# Designing a minibinder for a Physella acuta lipoxygenase homology domain protein

An exposed β-strand poses a mixed chemical problem: its backbone offers hydrogen bonds in a fixed geometry, while the side chains around it range from oily to charged. Such a site lies on the target, lipoxygenase homology domain-containing protein 1-like isoform X1 from Physella acuta.

Target sequence: MSYVTVFGLLCLAVSIQTELTTKTPYIITVKTGTKFAAGTDATVFMKLNGLKGTTSKVVIEDKNATYFEMNCADHFIIMDDDVGQITSIEIGHDNSGIGPGWFLDNVEVAQVIGVYDNITEVPSLIKTRFDLQEWIPKDEKSKKLVKIITATSTETKPI

Starting binder sequence: MEVTKEEARDFLIKLIARLKAWANEGSATMEEDKEERAWVAIVILDGKQVDLVAFGGENLRLLVEMKSDDAELFDDVLEIIEDEMVRFILRKQ

In silico complex, binder last:
């Protein structure tokens, strides 16, 4: 093996870099519907799927039965990798607790842009709406119940 | 994003102030829940009640319950909440 070959391989290895990841904020609003017993005490989980990737699994435990109540909105700020424009979400529950399931009306996700990428312009929101208006049932053949919801609409608004 | 109980309090105070400024008539009471690291508010906007609970912790969380069937009020309240959550994010940086 020549010195040139060994040196070339070493330079290639040294030039490989891991791209830095930047966490961005997501404002998630979950609206439980008004159907009788619409709410859930189950652990809720969610993933956001975008053009650039998918967020980590967001897990929301309902320890005191205070979240996801009938005719309520639950708002969360989470920090995760920038997935770009969100095209779908995965949402479900672990089938725990008591009740017939969860009647999910909609989810809305807002992304704040122009703040966390150091490209300065007027900050704006990308708002993505996910309409369901269906039960995520509890006893559908005793499996984890996950719905994949495609974006109903996307809107960009100035802040 | 780690949020202290004091930061959740500040968020809720600012949110209530904006809701009251938006409404024609508004009043609010707010109290601390020391065990839950939370602040609980009862807000009356133009004679209609909105209950708010703000939690600190790993993330800012806000529960909103409308005690009214006024869907337009609910939509307006949710939009104001979104704006204040954006402002919270910008302050936290």
């Amino acid at each position: 093996m020549s010195y040139v070959t060994v040196f070339g391989l070493l330079c290639l290895a040294v030039s490989i870099q891991t791209e830095l990841t930047t966490k961005t904020p997501y404002i998630i609003t979950v609206k439980t519907g008004t159907k009788f017993a619409a709410g859930t005490d189950a652990t809720v989980f969610m993933k956001l799927n975008g053009l650039k990737g998918t967020t980590s699994k967001v897990v929301i435990e309902d320890k005191n039965a205070t979240y996801f109540e009938m005719n309520c909105a639950d708002h969360f700020i989470i920090m995760d990798d920038d997935v770009g424009q969100i095209t779908s979400i995965e949402i479900g529950h672990d089938n725990s607790g008591i009740g017939p399931g969860w009647f999910l009306d909609n989810v809305e996700v807002a992304q704040v842009i122009g703040v966390y990428d150091n490209i300065t312009e007027v900050p704006s929101l990308i708002k993505t709406r996910f309409d369901l208006q269906e039960w995520i049932p509890k006893d559908e053949k005793s499996k984890k119940l996950v719905k994949i919801i495609t974006a109903t609409s996307t809107e960009t608004k100035p802040i | 994003m780690e949020v202290t109980k004091e930061e959740a309090r500040d968020f809720l105070i600012k949110l209530i102030a904006r809701l009251k400024a938006w409404a024609n008539e508004g009043s609010a009471t707010m109290e601390e829940d020391k065990e839950e690291r939370a602040w609980v508010a009862i807000v009356i906007l133009d004679g209609k009640q909105v209950d708010l609970v703000a939690f600190g912790g790993e993330n800012l969380r806000l529960l909103v319950e409308m005690k009214s069937d006024d869907a337009e009020l609910f939509d307006d309240v949710l939009e104001i909440i979104e704006d204040e959550m954006v402002r919270f994010i910008l302050r936290k940086q």

The 93-residue binder pairs its fourth strand and the preceding loop with the backbone of target A73, H75 and I77, and lays its second helix across the neighbouring side chains. All structures and binding changes here are computed by a model, not measured.

Each design is made from the parent sequence, meaning the best so far, and compared with it. Target residues are always labelled as such, and the rest belong to the binder.

Design 1. Does L63N bring about stronger predicted binding than the starting sequence has? Prediction: Yes, stronger binding results. On strand 4, leucine rests against target C72, whereas asparagine hydrogen-bonds to target D74. Giving that carboxylate a donor probably helps, as may new contacts of E36, F55 and F88 with target N64, T66 and I77, respectively. L63N is carried forward.

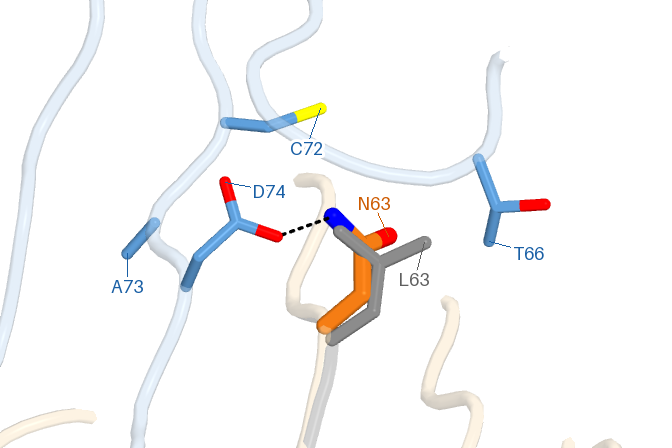
L63N beside target T66, C72, A73 and D74, with the old side chain gray, the new one orange and target residues blue. These views use one predicted model apiece and draw its polar contacts as dashes; some don't hold up in repeat predictions, and the text doesn't count them.

Design 2. Is F55M/M85Q expected to leave the target bound more firmly? Prediction: No, less firmly. On strand 3, methionine keeps target Y67 but loses target T66. In helix 2, glutamine still meets target I27, H75 and I77, while F88 loses target I77. A polar amide may sit poorly between two isoleucines, though neither substitution is tested alone.

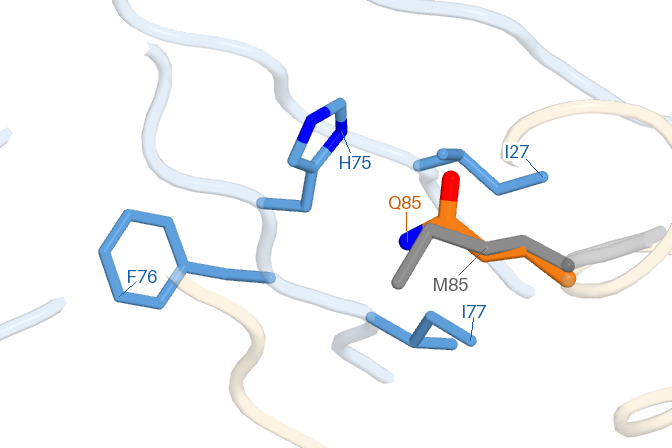
M85Q among target I27, H75, F76 and I77.

Design 3. Does N63R/M85D hurt modelled binding? Prediction: Yes, it hurts greatly. Arginine trades the hydrogen bond to target D74 for one to the backbone of target T66, and touches target C72. Aspartate hydrogen-bonds to target H75 but puts a charge against target I27 and I77. The cost of stripping water from that charge could outweigh the new bonds, although either substitution may be responsible.

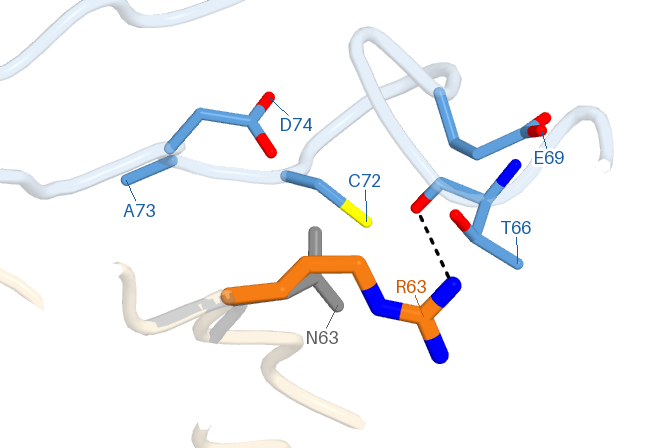
N63R near target T66, E69, C72 and D74.

Design 4. F74V/M85F: keep or toss? Prediction: Keep; binding improves. In helix 2, valine gives up the contacts of F74 with target K31 and A73. F85 retains target I27, H75 and I77 and adds target F76. Elsewhere, V64 gains target H75, while F55 and N59 lose target T66 and I78, respectively. The new ring plausibly fills this largely hydrophobic patch better, but the gain belongs to the pair. Both join L63N in the parent sequence.

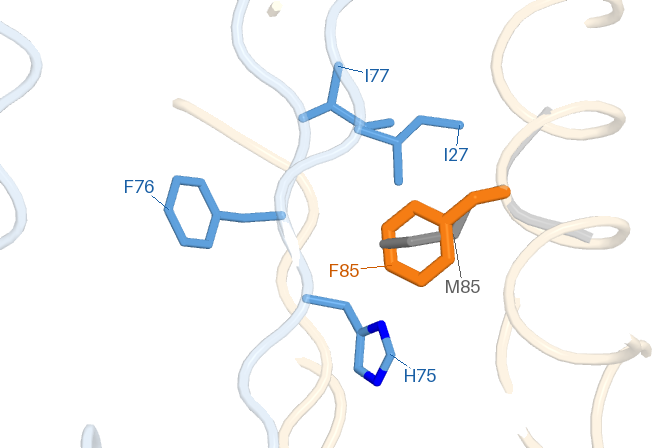
M85F among target I27, H75, F76 and I77.

Design 5. Does F55N strengthen computed binding? Prediction: No; binding roughly matches that of the parent sequence, which is retained. Phenylalanine lies against target Y67, and asparagine hydrogen-bonds to it instead, with N63 also coming into contact. Tyrosine offers both a ring and a hydroxyl, so one interaction may compensate for the other.

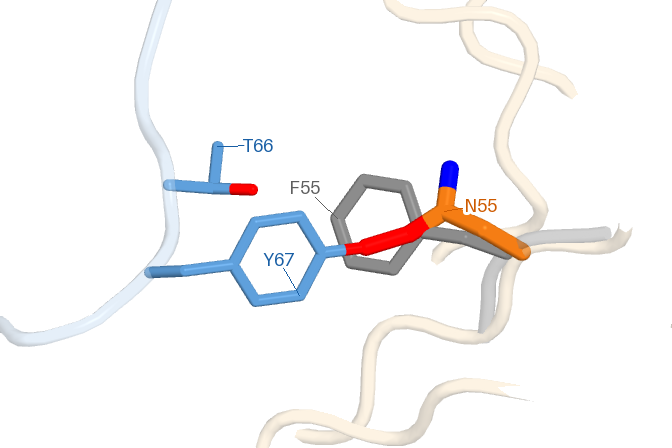
F55N beside target T66 and Y67.

Design 6. Would E82Y be expected to hold the target more firmly? Prediction: No, far less firmly. This helix 2 glutamate touches target L125 and forms salt bridges with target K127 and K157. Tyrosine lies on target I27 and I77 instead, the binder shifts, and M1 and E36 lose contacts. Pairing with the lysines apparently matters more than relieving repulsion from nearby target E108.

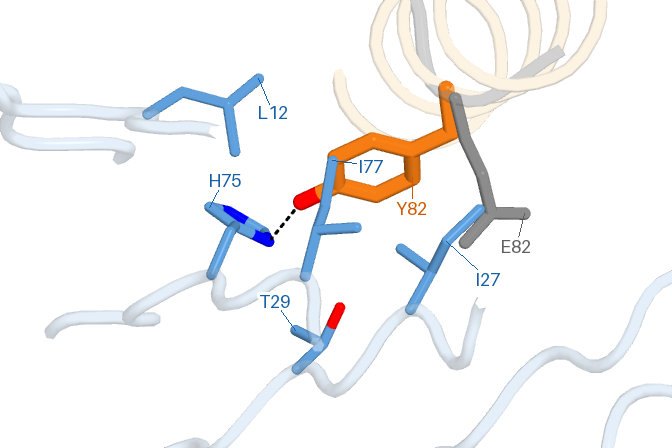
E82Y near target I27, T29, H75 and I77, with the old binder overlaid on the new pose.

Design 7. Does N63S harm predicted binding? Prediction: No, binding is essentially unchanged. Serine hydrogen-bonds to target D74 as asparagine does, suggesting that a small, neutral donor is enough here. The parent sequence keeps N63.

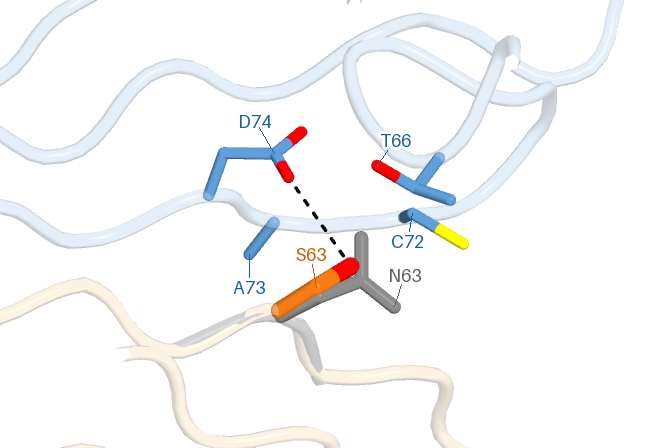
N63S beside target T66, C72, A73 and D74.

Design 8. R61N/E65N: keep or toss? Prediction: Toss; binding worsens sharply. On strand 4, R61 stretches across target Y67 and F76. Asparagine touches and hydrogen-bonds to the tyrosine but no longer reaches the phenylalanine. Position 65 stays against target C72. Reduced cover of the aromatic rings is a plausible cause, although the pair also removes two charges.

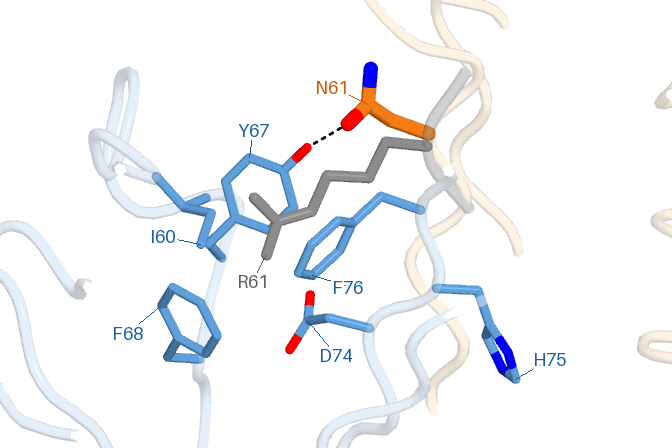
R61N near target I60, Y67, D74 and F76.

Design 9. Does I81L/F88Y produce stronger modelled binding? Prediction: No, binding weakens greatly. Both helix 2 positions keep their partners, target H75 for 81 and target I77 for 88. However, L62 stops packing against target H75, and F85 loses target F76. These conservative changes may unsettle their neighbours, but the contacts do not fully explain so large a drop.

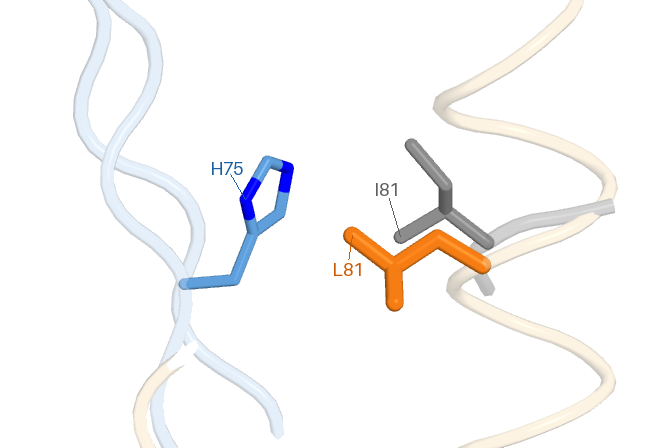
I81L beside target H75.

Design 10. Might E36Y/I89F give a firmer predicted hold on the target? Prediction: No, a much looser one. Tyrosine in the loop touches target N64 and T66 but lacks the hydrogen bond that E36 makes to target N64. In helix 2, F89 keeps target P25 and I77, leaves target I27 and reaches target M79 and Y116. F88 also loses target I77. The missing bond, an ill-fitting ring or both could be responsible.

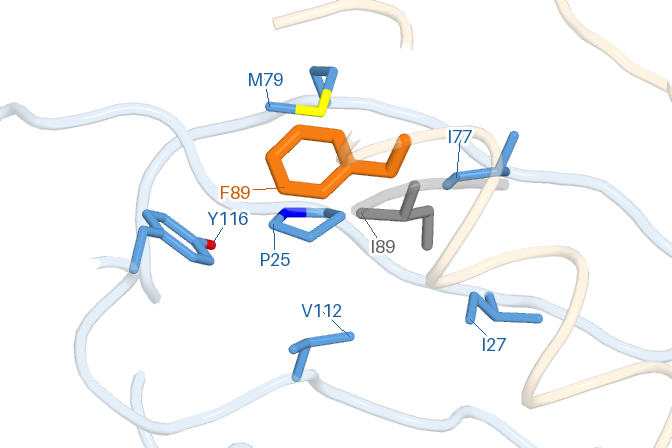
I89F among target P25, I27, I77, M79 and Y116.

Design 11. Does F88I/I89L hurt computed binding? Prediction: Yes, severely. Isoleucine at 88 makes no lasting contact where phenylalanine reaches target I77. Leucine at 89 still meets target P25, I27 and I77. The ring's contact is the visible loss, but altered branching at 89 might also spoil the fit.

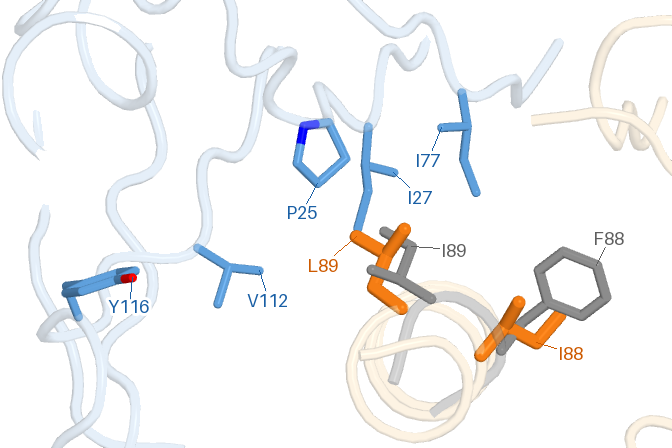
F88I/I89L near target P25, I27 and I77.

Design 12. M1Q: keep or toss? Prediction: Toss; binding worsens. The N-terminal methionine lies against target I77 and M79, whereas glutamine finds no stable partner, and F85 loses target F76. The two side chains are similar in length, so methionine's hydrophobic character probably makes the difference.

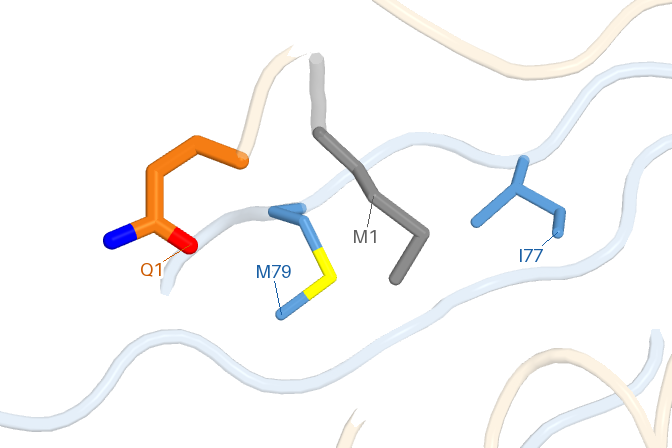
M1Q beside target I77 and M79.

Design 13. Does Q93L bring about stronger predicted binding? Prediction: No; binding is about level, and the parent sequence stands. The C-terminal glutamine only grazes target V115. Leucine settles against it, and F55 regains target T66. A contact at a potentially mobile chain end may add little.

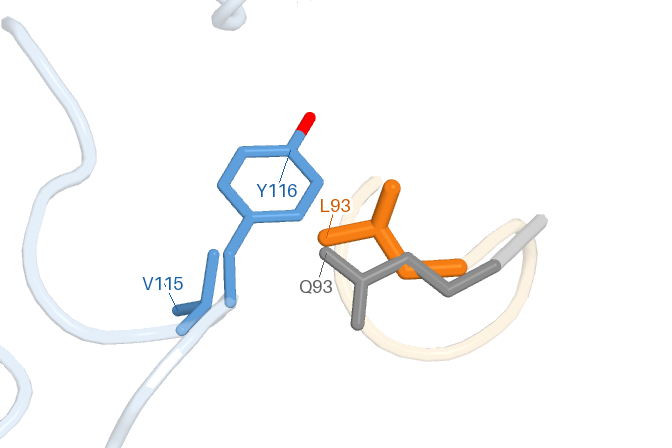
Q93L beside target V115 and Y116.

Design 14. Is the target expected to be held more firmly with N63L/I81H? Prediction: No, far less firmly. Restoring leucine exchanges the hydrogen bond to target D74 for contact with target C72, undoing design 1. Histidine at 81 still touches target H75, while packing is lost between E36 and target N64 and between F85 and target F76. The reversal probably costs something, and the more polar residue at 81 may add to it.

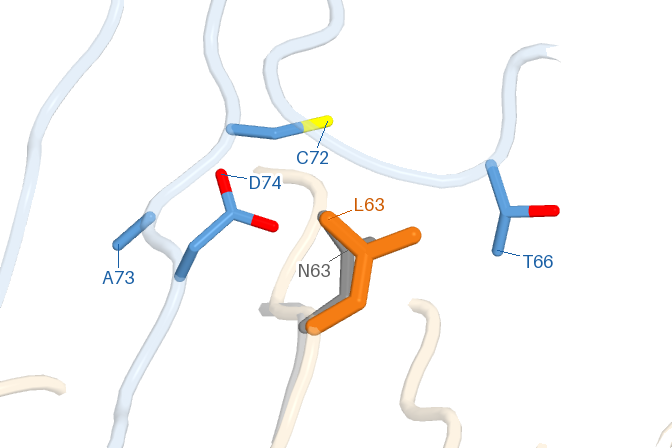
N63L beside target T66, C72, A73 and D74.

Design 15. Does V86I/L90W damage modelled binding? Prediction: No, binding is essentially unchanged. Late in helix 2, isoleucine keeps valine's contacts with target L125 and I159, while tryptophan keeps target V115 and adds target P123. This region seems to accept extra hydrophobic bulk without rewarding it. Neither substitution is carried forward.

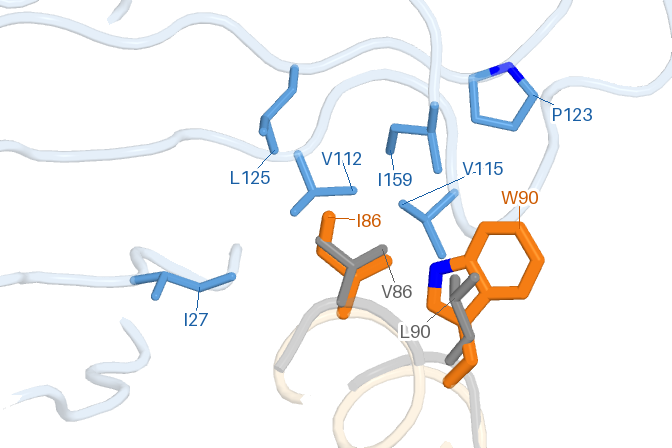
V86I/L90W near target V115, P123, L125 and I159.

Design 16. F85H/V86L: keep or toss? Prediction: Toss; binding is far worse. The binder cannot be placed reliably on the target, so its new contacts are unknown. In the parent sequence, F85 covers target I27, H75, F76 and I77, and V86 meets target L125 and I159. Histidine's polarity may be at fault, echoing the designs with glutamine or aspartate at 85, but leucine could contribute.

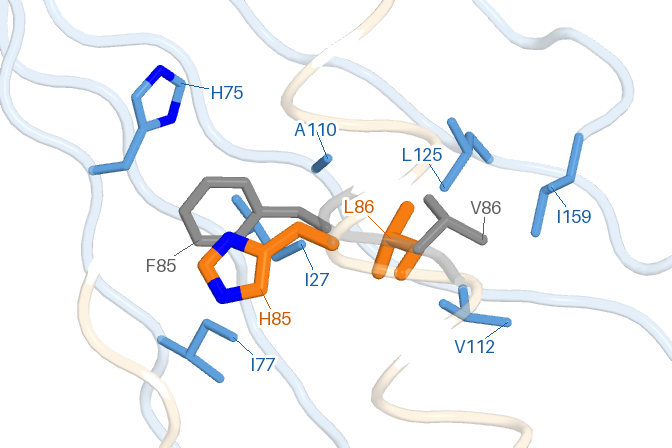
F85H/V86L with target I27, H75, I77, L125 and I159.

Design 17. Does L62V make computed binding stronger? Prediction: No, binding weakens greatly. On strand 4, valine preserves the backbone hydrogen bond to target H75 but loses leucine's packing against it. V64 also loses that histidine, and M1 loses target I77. Strand pairing apparently needs support from a side chain with enough reach.

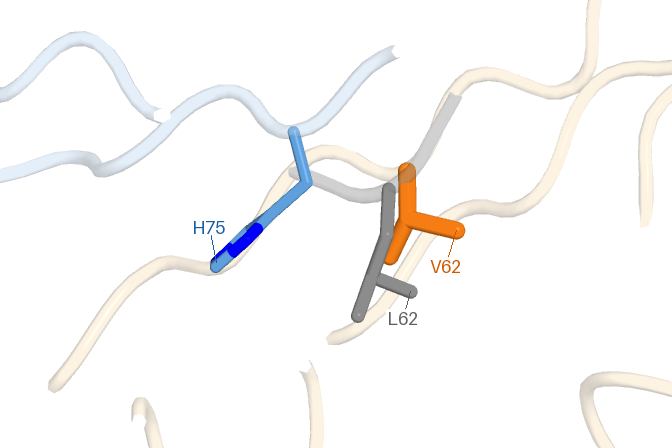
L62V beside target H75.

Design 18. Does R61M leave the target bound more firmly in the model? Prediction: No, about as firmly, so R61 stays. Methionine keeps target Y67 and F76 and adds target D74. F55 gains target T66, while L60 loses its backbone hydrogen bond to target I77. Together with design 8, this suggests that length matters more than charge at 61.

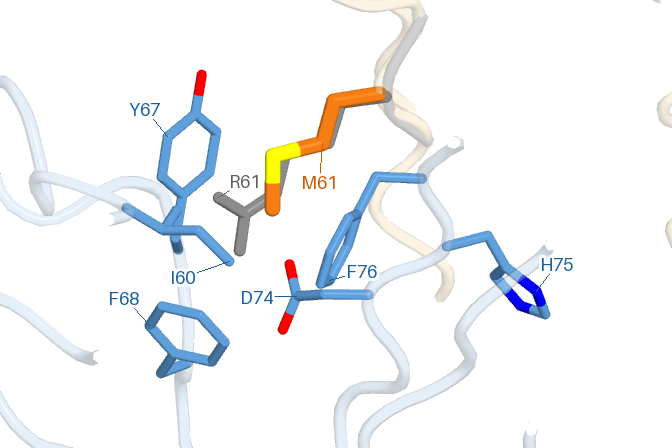
R61M near target I60, Y67, D74 and F76.

The best design overall is design 4, which carries L63N/F74V/M85F. Its predicted binding is far better than that of the starting sequence, and its interface is modelled with confidence.

Final binder sequence: MEVTKEEARDFLIKLIARLKAWANEGSATMEEDKEERAWVAIVILDGKQVDLVAFGGENLRLNVEMKSDDAELVDDVLEIIEDEFVRFILRKQ

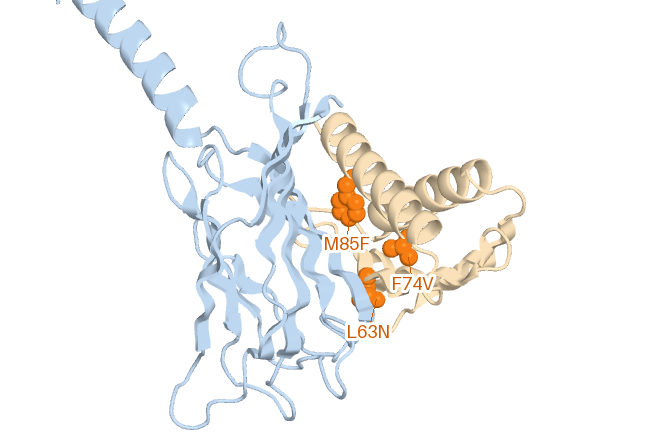
The final complex, with the target pale blue, the binder pale orange and the L63N/F74V/M85F side chains as orange spheres.

What does this target want from a binder? The predictions favor backbone pairing from L60, L62 and V64 to target I77, H75 and A73, with leucine at 62 covering the histidine. Alongside, they favor a small neutral donor at 63, asparagine or serine, for target D74, and a long side chain at 61 spanning target Y67 and F76.

On helix 2, they favor glutamate at 82 for target K127 and K157, and a hydrophobic face of I81, F85, F88 and I89 over target P25, I27, H75 and I77, supported by the terminal M1. The evidence for those four helix positions comes from paired substitutions, so their individual shares are uncertain. Positions 55 and 93, and 86 and 90 together, tolerate some change.

The predictions argue against polar residues at 1 or 85, shorter side chains at 61 or 62, and giving up the salt bridges at 82. They also urge caution with even conservative swaps at 81, 88 and 89, where shape appears to matter as well as hydrophobicity.